The target is the bacterial transcription antitermination protein NusB.

Target sequence: MGKRRKGREIVLQSMYASLISGAPLLDVLDDQIQRRESAPESATFARDLAGKVKLHSGDIDRWLRTLVTGSWDPDRLGSLEMVILSMGLAELRYSPDVPHAVVINEALELAHRYCEDGSVGFVNGVLDKAASQVTAAAPAADKDEGTP

Starting minibinder sequence: QKDDDRDETFDEILEELPELIDEAKELDDDSATVEPLRGAINIIKNYRSYVRRTDDDDDDDDDDDEEEEEEEFIDFVLDLVEAARAAIKKRKRR

The predicted pose of the binder on its target:
Amino acid sequence: MGKRRKGREIVLQSMYASLISGAPLLDVLDDQIQRRESAPESATFARDLAGKVKLHSGDIDRWLRTLVTGSWDPDRLGSLEMVILSMGLAELRYSPDVPHAVVINEALELAHRYCEDGSVGFVNGVLDKAASQVTAAAPAADKDEGTP
Amino acid sequence: QKDDDRDETFDEILEELPELIDEAKELDDDSATVEPLRGAINIIKNYRSYVRRTDDDDDDDDDDDEEEEEEEFIDFVLDLVEAARAAIKKRKRR
């Protein structure tokens, strides 16, 4: 099993447990890493991803809402799909070293494990749209000085 | 036999989750617990289906890795149940 894939699974499970318990995500995550005796690379990746999800949660939520306008049905999409999408959006925007295809494929693997088949297609469509938006904004990532 | 043990554990959890959901609904502050608990039922059902599909493909390689992953998933859902029990119990004391 890939260490980063395991790290994503830990983040997903910690986010879901945090929803139920109300405990802070990073506290839940640290407990899970310790109890599982997670490999150092998995733990480092998981902490980095969960940190981005926590730090940028408001921006991620606003972004997600723009991606699903018109098709959004909270009663149809559960908390798990929202967790998977939040993780994927966090990686697309805040982990530029991870190729977009990898981010999407890993999110689809999580959806295949835990969601019904219809959710897999939805996750794919949302994240593909998000990746296109990041690519369209990428000329700014070449970054100029910009300011005088 | 291993399939029977896993199925029994999942069945016990699936019997308990609706009771926890009902109990959470009776409390004023149940919305943050109720929806994720309903989702946990679906997570368990979907994971059982996923494992059955991958078991049909697996012959005689990496059996130990599958067992560890399934044990970790069981631990995850048991942790969800314990977290729900603790949250409900804490709210009742208020």

All structures and binding effects described here are computed predictions, and none has been measured.

## Round 1: position 53

R53->K, in the binder's second helix, leaves predicted binding essentially unchanged. The arginine only grazes target H112, and the lysine is similarly distant from target D117, suggesting that neither contributes much. The starting design remains the template.

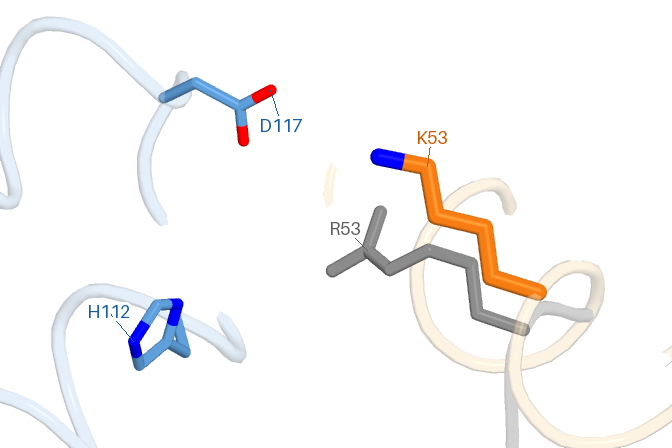
R53->K near target H112 and D117, with the old side chain gray, the new one orange and target residues blue. Throughout, dashed lines are the polar contacts of just the one model drawn; the text counts only contacts that most of the models share.

## Round 2: positions 50, 76 and 80

Together, Y50->W, F76->V and L80->K are predicted to weaken binding greatly. In the template's third helix, F76 rests against target Q13 and Y16, and L80 against target Y16, A17 and I20. The variant cannot be placed reliably. Shrinking one hydrophobic side chain and charging another could spoil this patch, though no single mutation can be blamed.

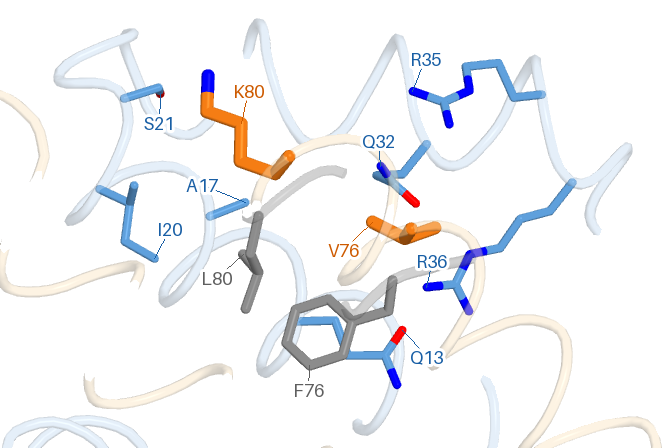
L80->K and F76->V laid onto the template's pose, near target Q13, A17 and I20.

## Round 3: position 76

Computed binding goes down sharply with F76->T alone, and no dependable pose emerges. Small, polar threonine probably cannot cover the surface that the phenyl ring occupies on target Q13 and Y16.

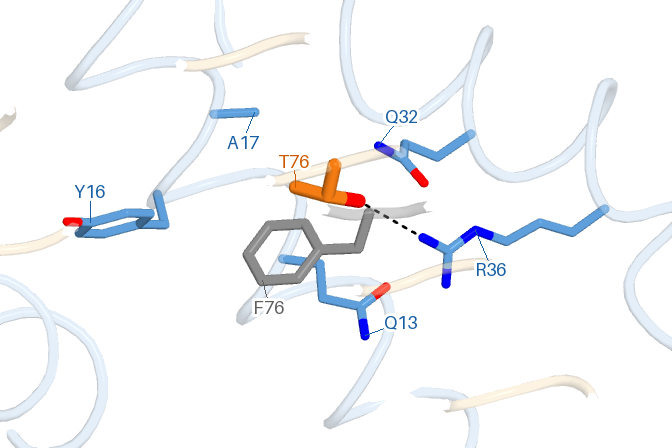
F76->T beside target Q13, Y16 and A17.

## Round 4: positions 35, 40 and 47

The predicted effect of E35->R, A40->E and Y47->L is strongly negative. Along the template's second helix, E35 skims target Y16, G78 and S79, the A40 backbone hydrogen-bonds to target Y16, and Y47 meets target R113 and Y114. Crowding at position 40 or loss of the ring at 47 might be responsible, but the variant's placement is too uncertain to tell.

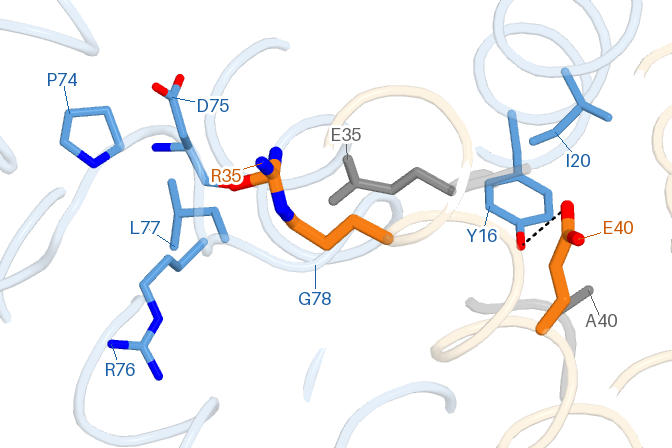
E35->R and A40->E near target Y16, I20 and G78.

## Round 5: position 50

Y50->H is predicted to weaken binding. The tyrosine, in the second helix, hydrogen-bonds to target E109 and leans on H112 and R113, whereas histidine merely brushes H112 and D117. Binder N46 and Y47 also lose their hydrogen bonds to the target backbone, although binder E35 gains bonds to target S79. The smaller ring may support this end of the helix less well.

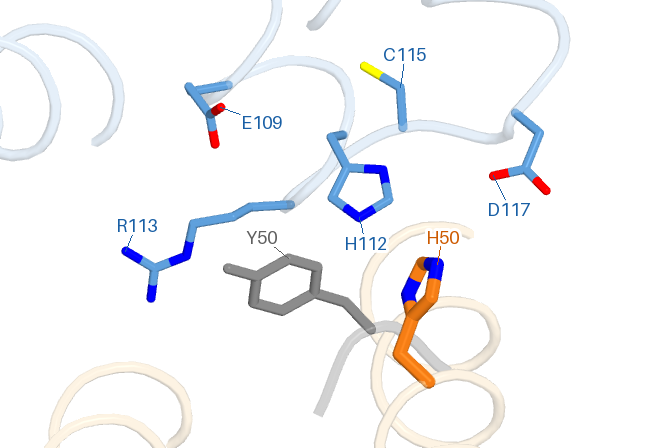
Y50->H among target E109, H112, R113 and D117.

## Round 6: positions 46, 76 and 87

The combination of N46->R, F76->L and A87->L is predicted to be very damaging, and yields no trustworthy complex. Template N46 hydrogen-bonds to the backbone of target Y114, while A87 hardly reaches target I20. Replacing that asparagine or removing the ring at 76 could each be costly.

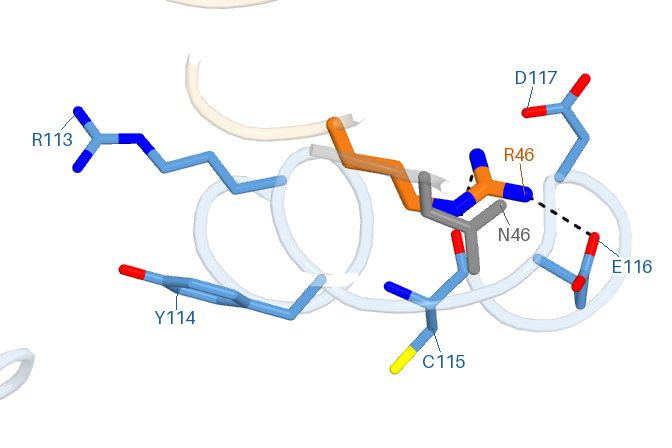
N46->R beside target Y114, C115 and E116.

## Round 7: position 36

P36->L, in the second helix, is predicted to strengthen binding. Leucine keeps proline's backbone hydrogen bond to target Y16 and its contacts with Y16 and I20, and also reaches target L19. Fuller coverage of this hydrophobic patch plausibly explains the gain, even though binder L37 loses contact with I20. This variant becomes the template.

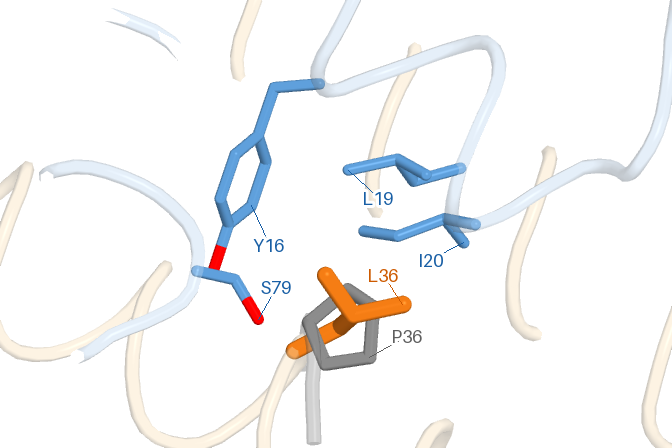
P36->L against target Y16, L19 and I20.

## Round 8: position 83

A83->Q is predicted to be tolerated, without benefit. Both side chains lie against target S21 from the third helix, so there appears to be room for the longer one. Binder D79 loses its hydrogen bond to target Q32, and binder Y50 its contact with target H112, at no evident cost. The template stands.

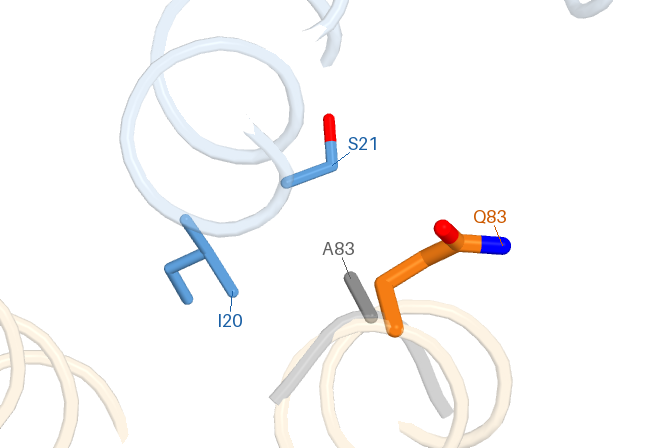
A83->Q next to target I20 and S21.

## Round 9: positions 76, 79 and 80

With F76->Y, D79->G and L80->F, computed binding falls steeply. Binder Y76 touches target Q13 and R36 but no longer Y16, while F80 retains leucine's partners. Glycine gives up the salt bridge to target R35 and the hydrogen bond to Q32, and may also destabilize the third helix. These effects cannot be separated.

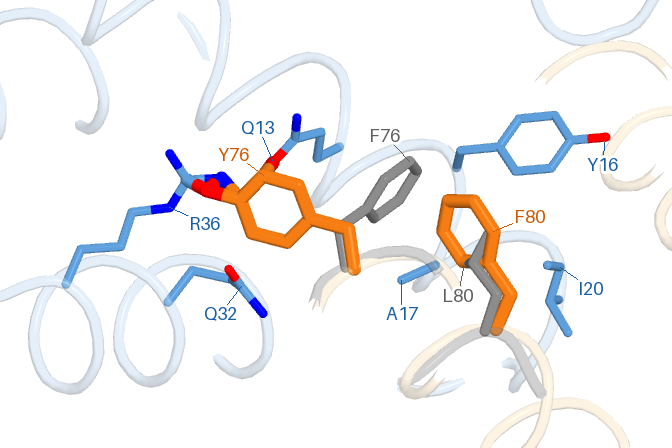
F76->Y and L80->F near target Q13, Y16, I20 and R36.

## Round 10: positions 36, 43 and 53

L36->K, I43->M and R53->V have a neutral predicted effect overall, and are not kept. Binder K36 still reaches target L19 and I20, presumably through its aliphatic stem, but no longer lies against Y16. M43 fits against target Y16, L80 and Y114 as isoleucine does. Valine forfeits the hydrogen bond that R53 makes to the target H112 backbone in this template, while binder E35 gains bonds to target S79.

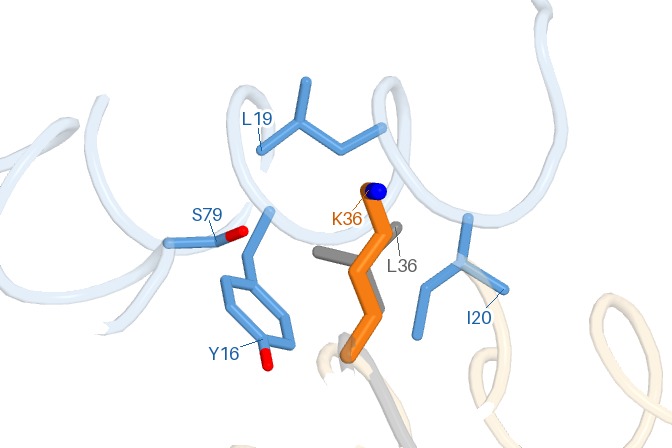
L36->K beside target Y16, L19 and I20.

## Round 11: position 69

Predicted binding holds level with E69->D, in the third helix. The side chain exchanges contact with target M1 for a salt bridge to K6, but also comes close to target E9. Attraction and repulsion may offset each other, and the template is unchanged.

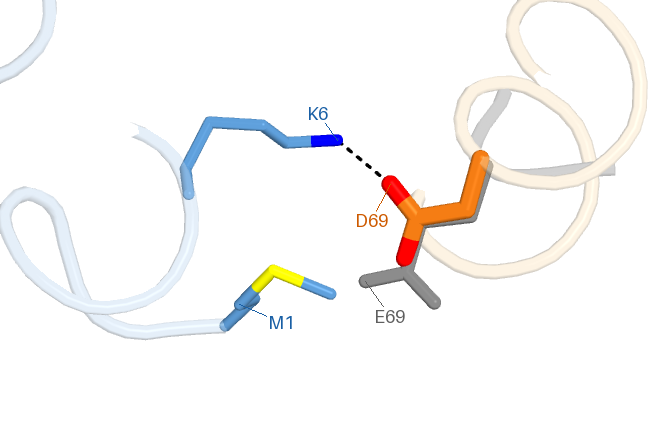
E69->D near target M1 and K6.

## Round 12: positions 36, 53 and 80

L36->F, R53->M and L80->Y are predicted to weaken binding severely. Binder F36 preserves leucine's contacts and M53 has no lasting partner, while Y80 loses target Y16 and A17, keeping only I20. The binder shifts, moving its N46 from target Y114 to R113 and bringing its E70 near the like-charged target E9. A poor fit for tyrosine at 80 is a plausible cause, though it is not tested alone.

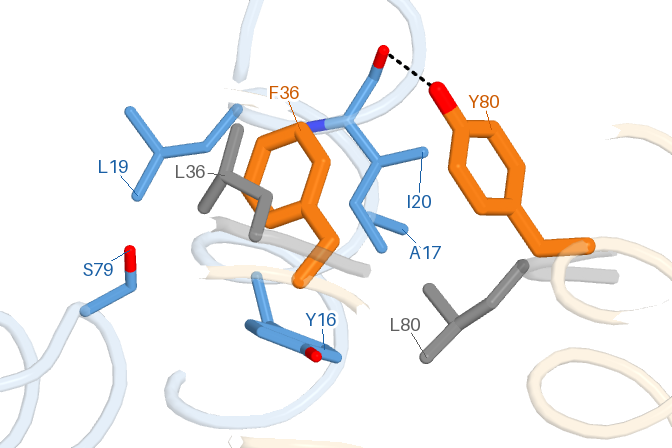
L36->F and L80->Y around target Y16, A17, L19 and I20.

## Round 13: positions 50, 76 and 83

Y50->W, F76->W and A83->Q are together predicted to be advantageous. Binder W76 stays against target Q13 and Y16 and adds a hydrogen bond to the Q13 backbone, something an indole NH can offer and a phenyl ring cannot. W50 keeps target R113 but loses E109 and H112, and Q83 remains on target S21. Binder E72 gains contact with target R36, while binder D79 loses its bond to target Q32.

Since A83->Q alone is neutral in round 8, the tryptophans are the likelier source of the gain, but neither is isolated. All three mutations enter the template.

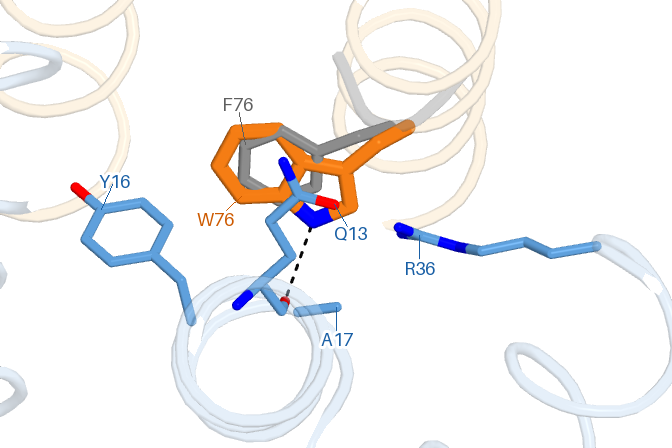
F76->W beside target Q13, Y16 and R36.

## Round 14: position 67

E67->A makes no appreciable difference to computed binding. Neither side chain engages the target from this point in the third helix, so the charge seems dispensable. The mutation is not adopted.

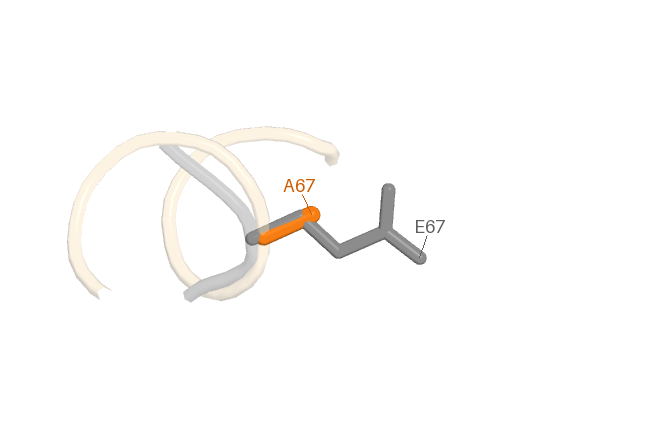
E67->A, with no target residue close enough to be drawn.

## Round 15: positions 9, 33 and 69

T9->I, T33->V and E69->D leave predicted binding about where it is. Positions 9 and 33, in the first and second helices, make no persistent contact with the target before or after. Binder D69 again trades target M1 for a salt bridge to K6, and again brings no net gain. The template stays.

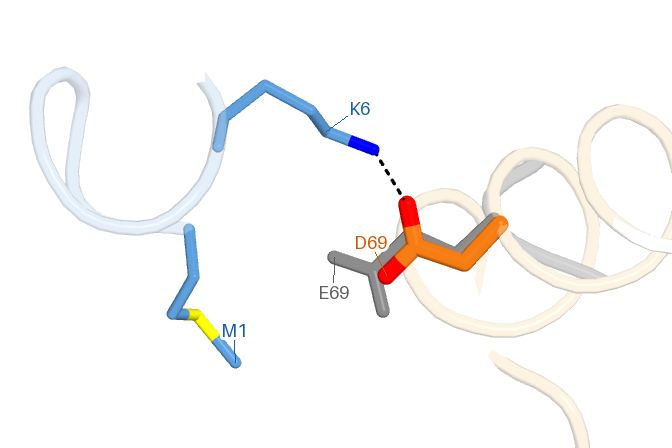
E69->D beside target M1 and K6.

## Round 16: position 47

For Y47->F, the predicted effect is negative. Tyrosine lies against target Y114 and forms a backbone-to-backbone hydrogen bond with R113. Phenylalanine touches R113 but loses both of those interactions, and binder E72 loses its close fit with target R36. The contacts do not explain why removing the hydroxyl has this effect. Y47 is retained.

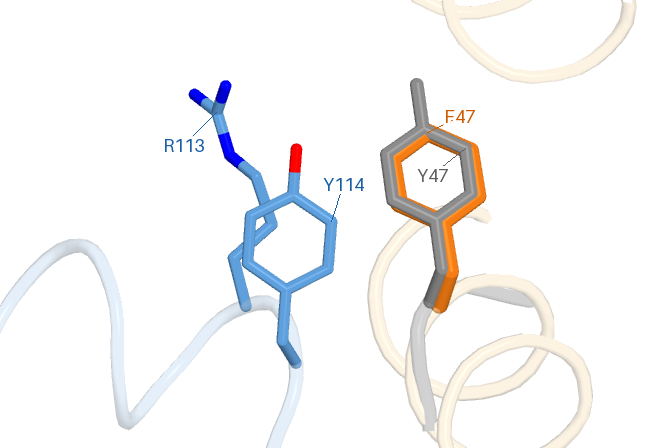
Y47->F next to target R113 and Y114.

## What the predictions favor

The best design is that of round 13, which carries P36->L, Y50->W, F76->W and A83->Q and is predicted to bind better than the start.

Final sequence: QKDDDRDETFDEILEELPELIDEAKELDDDSATVELLRGAINIIKNYRSWVRRTDDDDDDDDDDDEEEEEEEFIDWVLDLVEQARAAIKKRKRR

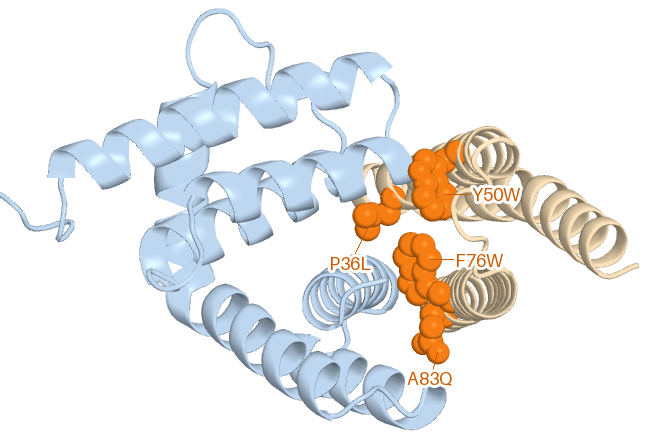
The final complex, with the target pale blue, the binder pale orange and the side chains that differ from the start as orange spheres.

The predictions favor hydrophobic coverage of target Y16, A17, L19, I20 and Y114 by the binder's second and third helices. Leucine suits binder positions 36 and 80, isoleucine or methionine suits 43, and F73 adds contact with Y114. Position 76 prefers phenylalanine or tryptophan. Threonine there is predicted to be very damaging, as are the combinations containing valine, leucine or tyrosine at 76, or lysine, phenylalanine or tyrosine at 80.

Beside target R113 and Y114, the models favor keeping binder N46, tyrosine rather than phenylalanine at 47, and tyrosine or tryptophan rather than histidine at 50. Acidic binder residues complement the target's basic ones, with E72 pairing with K6 and R36, and D79 with R35. These are best preserved, along with the small binder A40 beside target Y16, although none is tested alone. Binder positions 53, 67, 69 and 83 accept the single mutations tried, with little predicted gain or loss.